Antibody Fv variants against a Bordetella exported protein

The target, an exported protein from Bordetella: MLRPIATALFAMAALPAQSDPISIKPGQAAVLVSYYELRGCQALAAPRLRLTQTATLGKATVVGSKHTISASGHCGHINAPVAQVIYRADKTGRERISWETRFQTRGRAPETGSADIIVLP

The starting Fv, heavy and light variable domains: VH: QVQLVQSGAEVKKPGSSVKVSCKASGYTFTDHSMHWVRQAPGQGLEWIGVISPYNGKTAYNQKFKGRATITADKSTSTAYMELSSLRSEDTAVYYCARERVDKTQVIYLLDVWGQGTLVTVSS VL: QIQLTQSPSSLSASVGDRVTITCSASSSLFQIYWYQQKPGKAPKAWIYKSFNLESGVPSRFSGSGSGTDYTLTISSLQPEDFATYYCQQIGGGDWTFGGGTKVEIK

Computed backbone of the complex, before any changes:
């Protein structure tokens, strides 16, 4: 069984955007992630976001909004519902915010994500 | 290797038109929107418009609506931008730029740029 | 139409300096993007979704901010960092760029 093919995990780990810390100051807020979902070129309701590791140096919230997105391939730009994680910094220090995304598409596996935060003085 | 190669420099008279080409290679042309951005000498970047090469759907900066026409030819993987009724202030370097695509996250990045095409409009 | 105001328009700095460039929007933004442009060259994608470094961008670069106020910071300026930096947004359906910040040798 298994060799977990470290190659697949290795390829995922080669996406540096998820590993770089986000620098922020107290009183500022940041959009950590924004998800949308399409069926073909039709916008679905935004994926459901749930925080799995929330903020201790500030506040992390899940919000909904609508945005013009660049859809994959043949769809061009589409206005779609978007689910976002917003972090608002309060105290200096370091922390990690984590979330799970559940898609409207039946049978699509949930995805997880995280962001490392540095709140500077 | 993803590459955008543009047509050569052009010298035009006021009132004429110019058509700049942008040939894409190293990726599936119809999977990415293509933008046109210009930069007058010593000035900043100005967005002209965008096309989805798959279906030809376009959007334009209102400033250029009526003068700019963006098209794409799937068979040659080439995007075009035509600017009509040229004036001296249209003198600029014109860039094509590919929009990054992500299936689930909202991203508005121009991740690959052509080398630029200088269009000079002078009497 | 949302306006982006970059500050300063130019700055002079020495190798090793910490440099901070700001981009202020006339309305609250969803995200902001940064590009580096060297003279005679096309812009390069640099920072996306406000905080994420493009592949190959040195870790001395960082993006920060929210709402109407965003920054690009270079923690220790290097000779190859002398360039013009542009912010970009897509609010209201239009792609707009800031006026640029030129980082020059002191």
């Amino acid at each position: 069984m298994l060799r977990p093919i470290a190659t697949a995990l290795f390829a995922m780990a080669a996406l540096p955007a998820q590993s770089d810390p986000i620098s922020i100051k107290p009183g500022q807020a940041a959009v950590l992630v924004s998800y949308y979902e399409l069926r073909g070129c039709q916008a679905l309701a935004a994926p459901r976001l749930r925080l799995t590791q929330t903020a201790t140096l500030g506040k992390a919230t899940v919000v909904g909004s609508k945005h013009t997105i660049s859809a994959s391939g043949h769809c061009g730009h589409i206005n779609a519902p978007v689910a976002q994680v917003i972090y608002r910094a309060d105290k200096t220090g370091r922390e990690r915010i984590s979330w799970e995304t559940r898609f409207q598409t039946r049978g699509r596996a949930p995805e997880t994500g995280s962001a490392d935060i540095i709140v500077l003085p | 290797q993803v590459q955008l190669v543009q047509s050569g420099a052009e010298v035009k008279k006021p009132g004429s038109s110019v058509k700049v080409s942008c040939k894409a290679s190293g990726y599936t042309f119809t999977d990415h929107s293509m933008h046109w951005v210009r930069q007058a000498p010593g000035q900043g970047l100005e967005w002209i418009g965008v096309i989805s090469p798959y279906n030809g759907k376009t959007a334009y900066n209102q400033k250029f609506k009526g003068r700019a026409t963006i098209t794409a030819d799937k068979s040659t993987s080439t995007a075009y931008m035509e600017l009509s009724s040229l004036r001296s202030e249209d003198t600029a370097v014109y860039y094509c730029a590919r929009e990054r695509v992500d299936k689930t996250q909202v991203i508005y990045l121009l991740d690959v740029w052509g080398q630029g095409t200088l269009v000079t409009v002078s009497s | 139409q949302i306006q982006l105001t970059q500050s300063p328009s130019s700055l002079s700095a020495s190798v090793g300096d910490r440099v901070t460039i700001t981009c202020s929007a006339s309305s609250s933004l969803f995200q902001i993007y940064w590009y580096q442009q060297k003279p005679g060259k096309a812009p390069k994608a640099w920072i996306y979704k406000s905080f994420n470094l493009e592949s190959g961008v040195p870790s001395r670069f960082s993006g920060s901010g929210s709402g109407t106020d965003y920054t690009l910071t270079i923690s220790s300026l290097q000779p190859e960092d002398f360039a013009t930096y542009y912010c970009q947004q897509i609010g209201g359906g239009d792609w707009t760029f800031g006026g640029g910040t030129k980082v020059e040798i002191k």

The site is a set of target strands next to a loop running from Ser70 to His77. Antibody residues carry the label HC (heavy chain) or LC (light chain), and unlabelled residues are the target's. Numbering is sequential along each chain rather than by an antibody scheme.

In the starting design, CDR-H3 pairs with the target backbone, HC Thr104 with Tyr36 and HC Val106 with Ser34, while HC Tyr108 lies over Thr68 and Ile69. CDR-H1 and CDR-H2 meet the loop at Gly73, His74 and His77, and the light chain reaches the strands through LC Phe30, LC Phe51 and LC Ser66. Structures and outcomes alike are computed rather than measured, each effect coming from a comparison of predicted interfaces. Every variant is built on the running best and judged against it.

1. HC p.Asp31Asn is predicted to be neutral, so the starting design remains the running best. This CDR-H1 residue bonds to Gly73 backbone to backbone, which asparagine does just as aspartate did. The hydrogen bond from HC Asn55 to His74 and the contact of HC Thr104 with Phe103 both disappear at no evident cost.

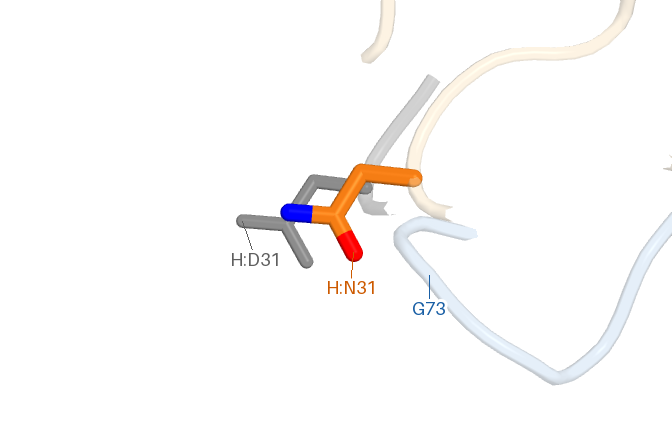
HC p.Asp31Asn beside Gly73, with the old side chain in gray, the new one in orange and the target in blue. In every panel, a dashed line is a polar contact in that particular model; a bond that most other predictions lack is treated as absent in the text.

2. HC p.Glu99Lys, HC p.Tyr108Trp and LC p.Gln31Ala together are predicted to impair binding severely. In CDR-H3, HC Glu99 hydrogen-bonds to Ser70 and His77, and HC Tyr108 to the backbone of Thr68 and Ile69; LC Gln31 only grazes Ser34. The variant cannot be placed reliably on the target. Charge reversal or the larger ring could be responsible, but their effects cannot be separated.

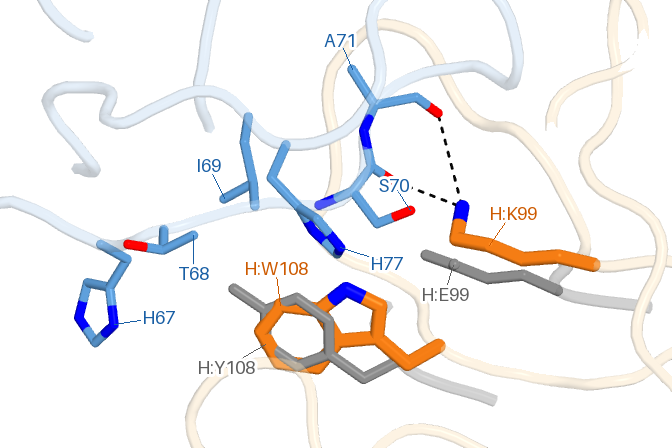
HC p.Tyr108Trp and HC p.Glu99Lys, with target residues His67 to Ala71 and His77.

3. Pairing HC p.Ser33Asn with HC p.Arg100His is expected to make little difference, and neither is kept. HC Ser33 in CDR-H1 brushes His77, and asparagine extends that faint contact to Ser70, Gly73 and Gly76. Histidine gives up the slight contact of HC Arg100 with Ser70. Both positions appear peripheral.

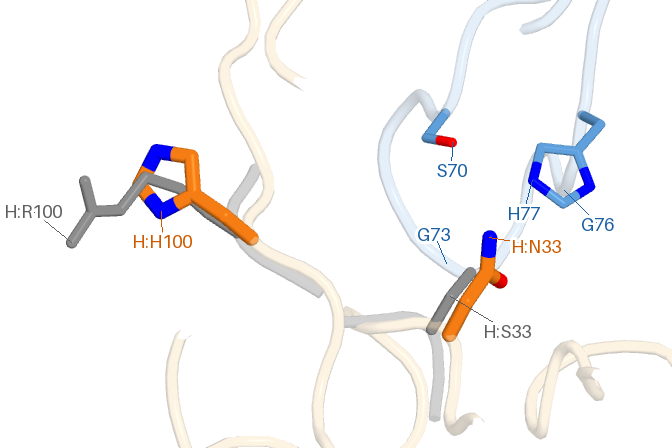
HC p.Ser33Asn and HC p.Arg100His near Ser70, Gly73, Gly76 and His77.

4. The variant with HC p.Tyr54Leu, HC p.Tyr108Phe and LC p.Tyr48Trp is predicted to bind far worse. It removes the CDR-H2 ring resting on His74, strips the hydroxyl from HC Tyr108 and enlarges a framework residue that has no consistent target contact. No dependable binding geometry emerges, so lost packing and lost hydrogen bonding remain only candidate explanations.

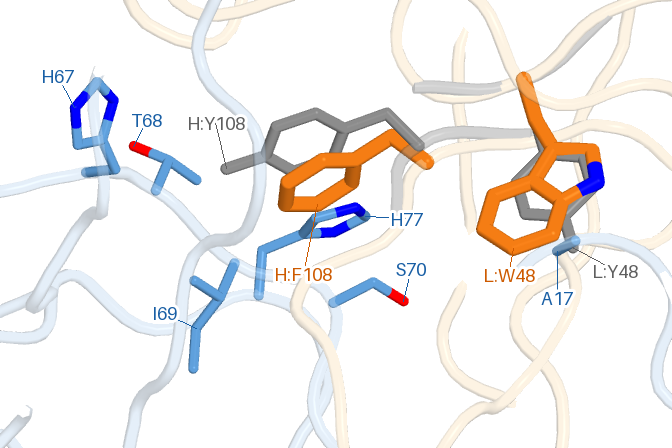
HC p.Tyr108Phe and LC p.Tyr48Trp laid onto the earlier design's pose, with Ala17, His67 to Ser70 and His77.

5. Combining HC p.Ser52Leu, HC p.Val106Leu and LC p.Asn52Ser is predicted to be strongly deleterious. HC Val106 nestles against Ser34, Ile69 and Val82, whereas HC Ser52 only skims the target loop and LC Asn52 makes no lasting contact. The new contacts are uncertain. Crowding by the longer leucine at HC 106 is plausible, though this variant does not isolate it.

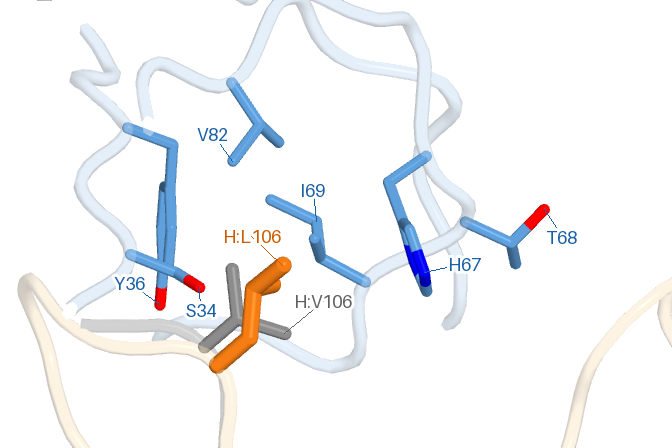
HC p.Val106Leu among Ser34, Tyr36, Ile69 and Val82.

6. HC p.Glu99Gln, HC p.Tyr108Pro and LC p.Trp95Leu are together expected to hurt. Glutamine neutralizes the partner of Ser70 and His77, proline removes the ring covering Thr68 and Ile69, and leucine shrinks a CDR-L3 residue at the edge of His77. Proline may also distort CDR-H3, but the modelled complex is too uncertain to tell.

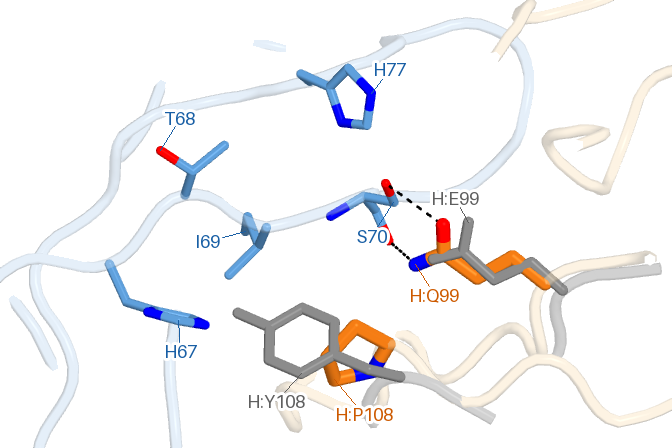
HC p.Tyr108Pro and HC p.Glu99Gln, with His67 to Ser70 and His77.

7. With HC p.Thr30Leu and HC p.Gln105Trp, the Fv is predicted to bind much worse. HC Thr30 lies at the fringe of Gly73 and His74, while HC Gln105 sits against Val33 and Tyr35, between the residues that pair with the target backbone. An indole there might disrupt the pairing, although the variant yields no trustworthy structure in which to check.

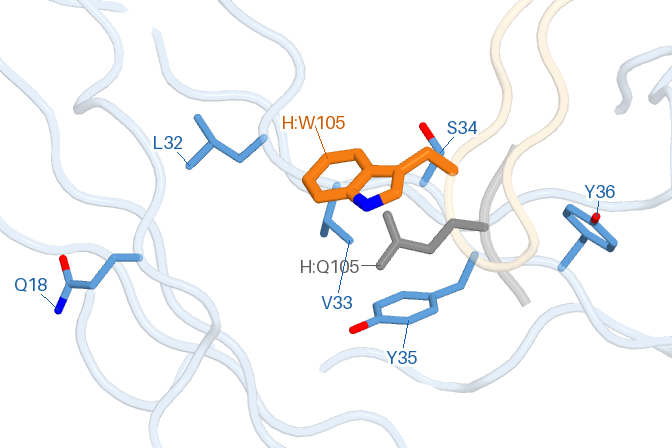
HC p.Gln105Trp alongside Gln18 and Leu32 to Tyr36.

8. On its own, HC p.Val106Tyr is predicted to be highly deleterious. Valine fits against Ser34, Ile69 and Val82 while its backbone bonds to Ser34; with tyrosine, the Fv has no well-defined placement. The likely reading, consistent with the leucine variant, is that this spot suits a compact, beta-branched side chain, which also favors an extended backbone.

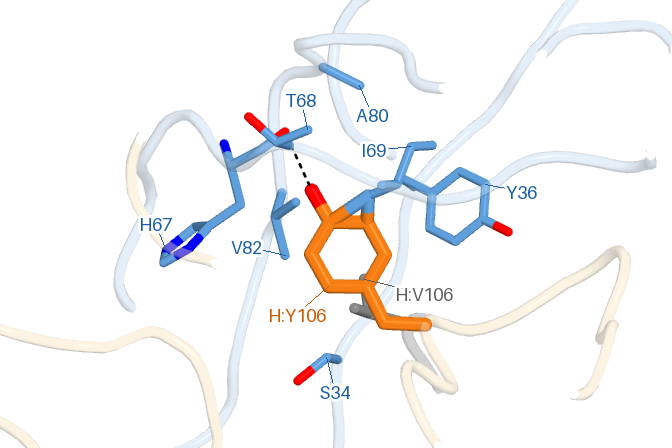
HC p.Val106Tyr among Ser34, Tyr36, Ile69, Ala80 and Val82.

9. HC p.Tyr108Asn with LC p.Phe30Ile is predicted to improve binding, and this variant becomes the running best. Asparagine trades the tyrosine's contacts with Thr68 and Ile69 for a hydrogen bond to His67. In CDR-L1, isoleucine keeps the packing against His67 and Gln84 but lets go of Ser34. Smaller side chains may fit better around His67, though the credit belongs to the pair.

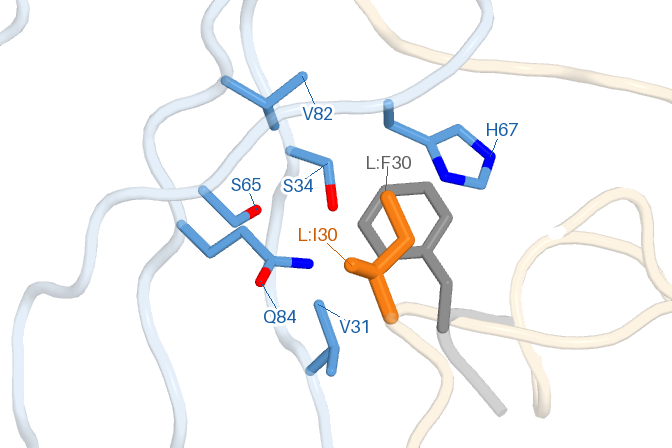
LC p.Phe30Ile with Val31, Ser34, Ser65, His67, Val82 and Gln84.

10. Adding HC p.Val106His and LC p.Ile90Asn is expected to hurt badly. Histidine puts a polar ring in the valine's largely hydrophobic niche, and asparagine replaces a CDR-L3 side chain that leans on Thr68 in the running best. The new contacts cannot be assigned with confidence, but the result again fits a preference for valine at HC 106.

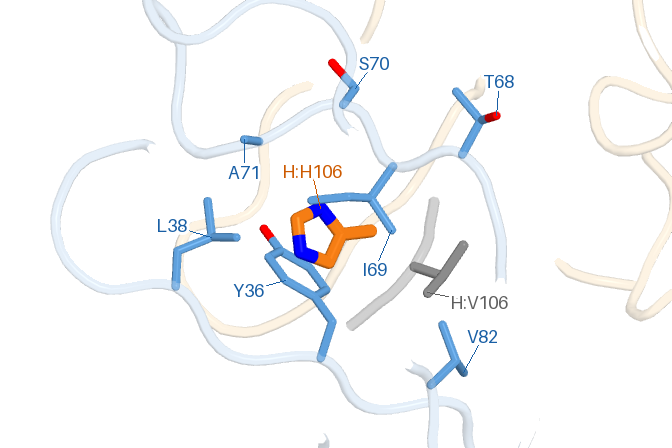
HC p.Val106His laid onto the earlier design's pose, with Tyr36, Leu38, Thr68 to Ala71 and Val82.

11. The single replacement HC p.Asp102Asn is predicted to be beneficial and is carried forward. This CDR-H3 residue bonds to Tyr36 through its backbone both before and after, while nearby HC Gln105 regains its packing against Val33. Its own contacts do not explain the gain; losing the negative charge may let the loop settle differently.

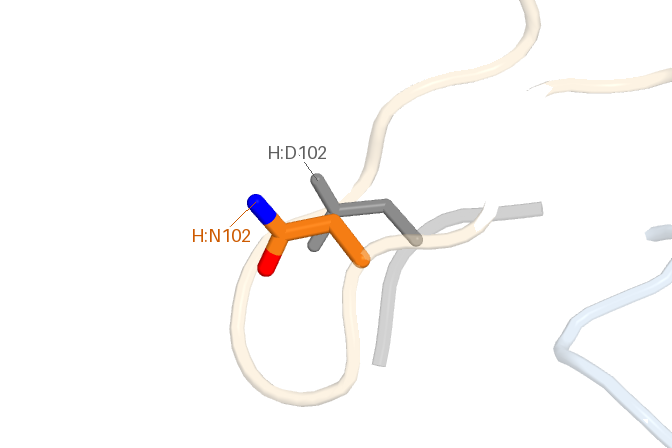
HC p.Asp102Asn, with no target residue close enough to be drawn.

12. HC p.Asp31Pro is predicted to impair binding greatly. In the running best, HC Asp31 hydrogen-bonds to His74. Proline exchanges this for a backbone bond with Gly73, and HC Thr104 comes away from Phe103. Since asparagine was tolerated here despite also losing the Phe103 contact, proline's rigidity or lack of a polar side chain is a likelier cause than lost charge.

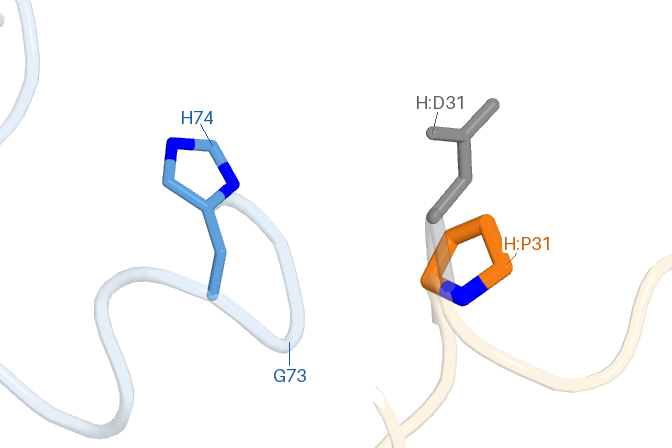
HC p.Asp31Pro beside Gly73 and His74.

13. The variant carrying HC p.Glu99Gly, HC p.Asn102His and HC p.Lys103Met is predicted to bind better and takes over as the running best. Glycine gives up the glutamate's hold on Ser70. Histidine retains the backbone bond to Tyr36 and adds backbone pairing with Ala71, while methionine rests on Ser72 where lysine only grazed Tyr36. In addition, HC Val101 meets Gly73, and HC Thr104 both packs against and hydrogen-bonds to Glu111. CDR-H3 seems to reseat itself, an effect that cannot be assigned to any one replacement.

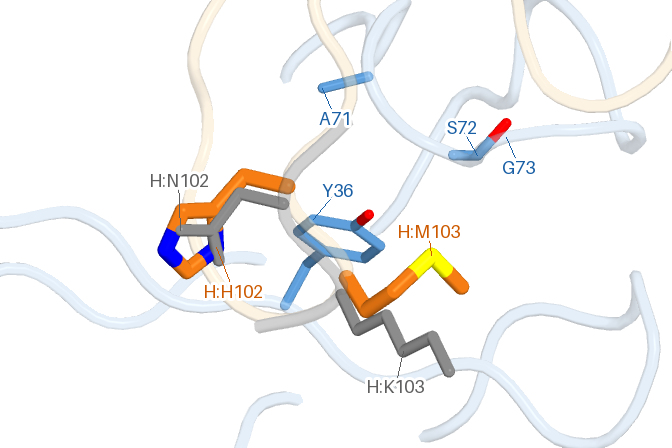
HC p.Lys103Met and HC p.Asn102His, with Tyr36, Ala71, Ser72 and Gly73.

14. HC p.Asn108Gln plus LC p.Lys49Gly is predicted to be strongly deleterious. By now HC Asn108 bonds to the backbone of Thr68 and Ser70 and to the Ser70 side chain. Glutamine keeps the Ser70 bonds and lies against Ile69 and Ser70, but loses Thr68; in CDR-L2, a marginal contact shifts from Leu32 to Val31. New bonds join HC Ser52 to Gly73 and LC Ser64 to Gln28, yet CDR-H3 loses its Gly73 packing and its bonds to Ala71 and Glu111. The longer amide may displace that loop, or the glycine may loosen its surroundings.

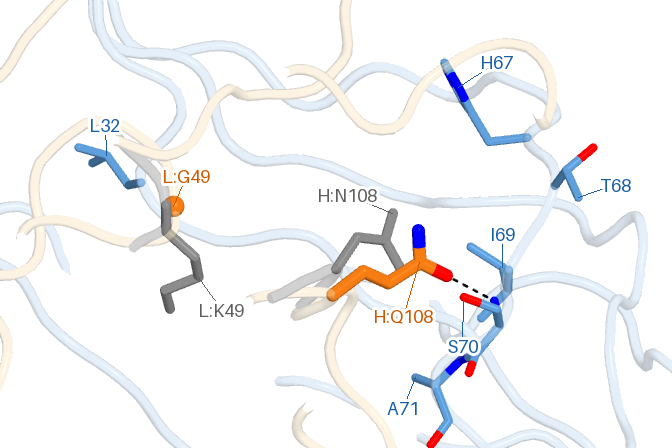
HC p.Asn108Gln and LC p.Lys49Gly, with Leu32 and His67 to Ala71.

15. HC p.Val50Gln, together with the reversions HC p.Asn108Tyr and LC p.Ile30Phe, is expected to hurt greatly. Glutamine reduces the valine's packing on His77 to a glancing contact. Tyrosine covers Thr68 and Ile69 and keeps the Thr68 bond but forfeits Ser70, while phenylalanine stays on His67 and swaps Gln84 for Val31. CDR-H3 also loses its Ala71 bond, HC Thr104 packing on Glu111 and HC Val106 packing on Ile69, suggesting that the combined bulk pushes it out of position.

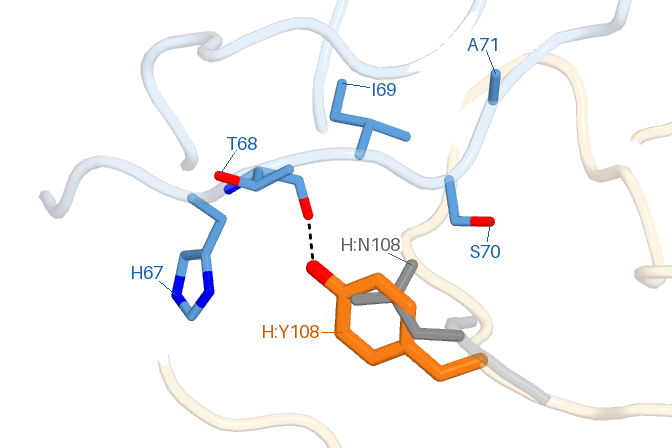
HC p.Asn108Tyr alongside His67 to Ala71.

16. HC p.Asn55Asp is predicted to impair binding. Either side chain at this CDR-H2 position makes only slight contact with His74, so the contacts offer no explanation. The two are nearly the same shape, which points tentatively to the added charge or the lost amide donor.

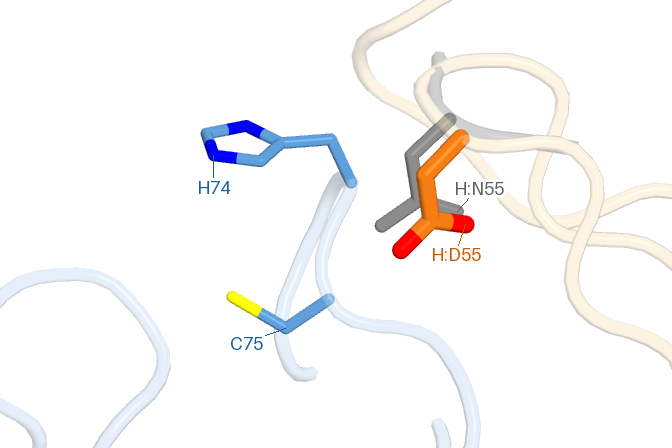
HC p.Asn55Asp near His74 and Cys75.

17. With HC p.Ser52Asn and HC p.His102Asp, the Fv is predicted to bind far worse. In the running best, HC Ser52 bonds to the His74 backbone and HC His102 links Tyr36 and Ala71; the variant has no reliable bound arrangement. Aspartate at HC 102 already compared poorly with asparagine in variant 11, although a larger residue at HC 52 could also crowd the target loop.

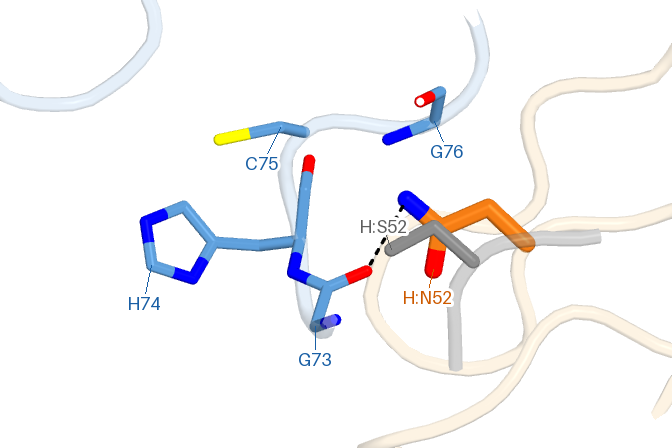
HC p.Ser52Asn beside Gly73, His74, Cys75 and Gly76.

The best design overall is variant 13, which is predicted to bind far better than the start and has a confidently modelled interface. Relative to the start, it carries HC p.Glu99Gly, HC p.Asp102His, HC p.Lys103Met, HC p.Tyr108Asn and LC p.Phe30Ile.

Its sequence: VH: QVQLVQSGAEVKKPGSSVKVSCKASGYTFTDHSMHWVRQAPGQGLEWIGVISPYNGKTAYNQKFKGRATITADKSTSTAYMELSSLRSEDTAVYYCARGRVHMTQVINLLDVWGQGTLVTVSS VL: QIQLTQSPSSLSASVGDRVTITCSASSSLIQIYWYQQKPGKAPKAWIYKSFNLESGVPSRFSGSGSGTDYTLTISSLQPEDFATYYCQQIGGGDWTFGGGTKVEIK

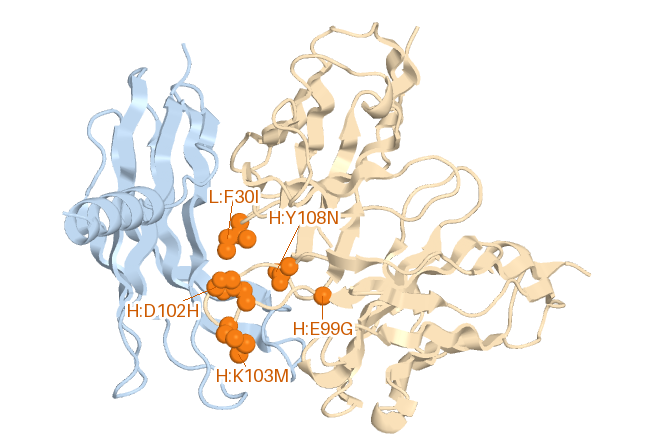
The whole final complex, with the target in pale blue, the binder in pale orange and the side chains that differ from the start as orange spheres.

Against this target, the predictions favor a CDR-H3 that pairs with the backbone of Ser34, Tyr36 and Ala71. At its center they favor a compact, hydrophobic valine at HC 106 against Ile69 and Val82, next to HC Gln105 over Val33 and Tyr35 and HC Thr104 at Phe103 and Glu111. HC 102 does better with asparagine or histidine than with aspartate. A short amide at HC 108, glycine at HC 99, methionine at HC 103 and isoleucine at LC 30 are also favored, though these, like the histidine, were tested only in combination.

Around this core, the modelled interface holds His74 with the small hydroxyl of HC Ser52 and the ring of HC Tyr54, and surrounds His77 with HC Val50, LC Ile90 and LC Trp95. LC Phe51 covers Ile22 and Ala30, and LC Ser66 bonds to Ala29. The clearest things to avoid are tyrosine at HC 106, proline at HC 31 and aspartate at HC 55 or HC 102. On the weaker evidence of combined replacements, the predictions also disfavor other large side chains at HC 106, tryptophan at HC 105, and glutamine, proline or an aromatic ring at HC 108.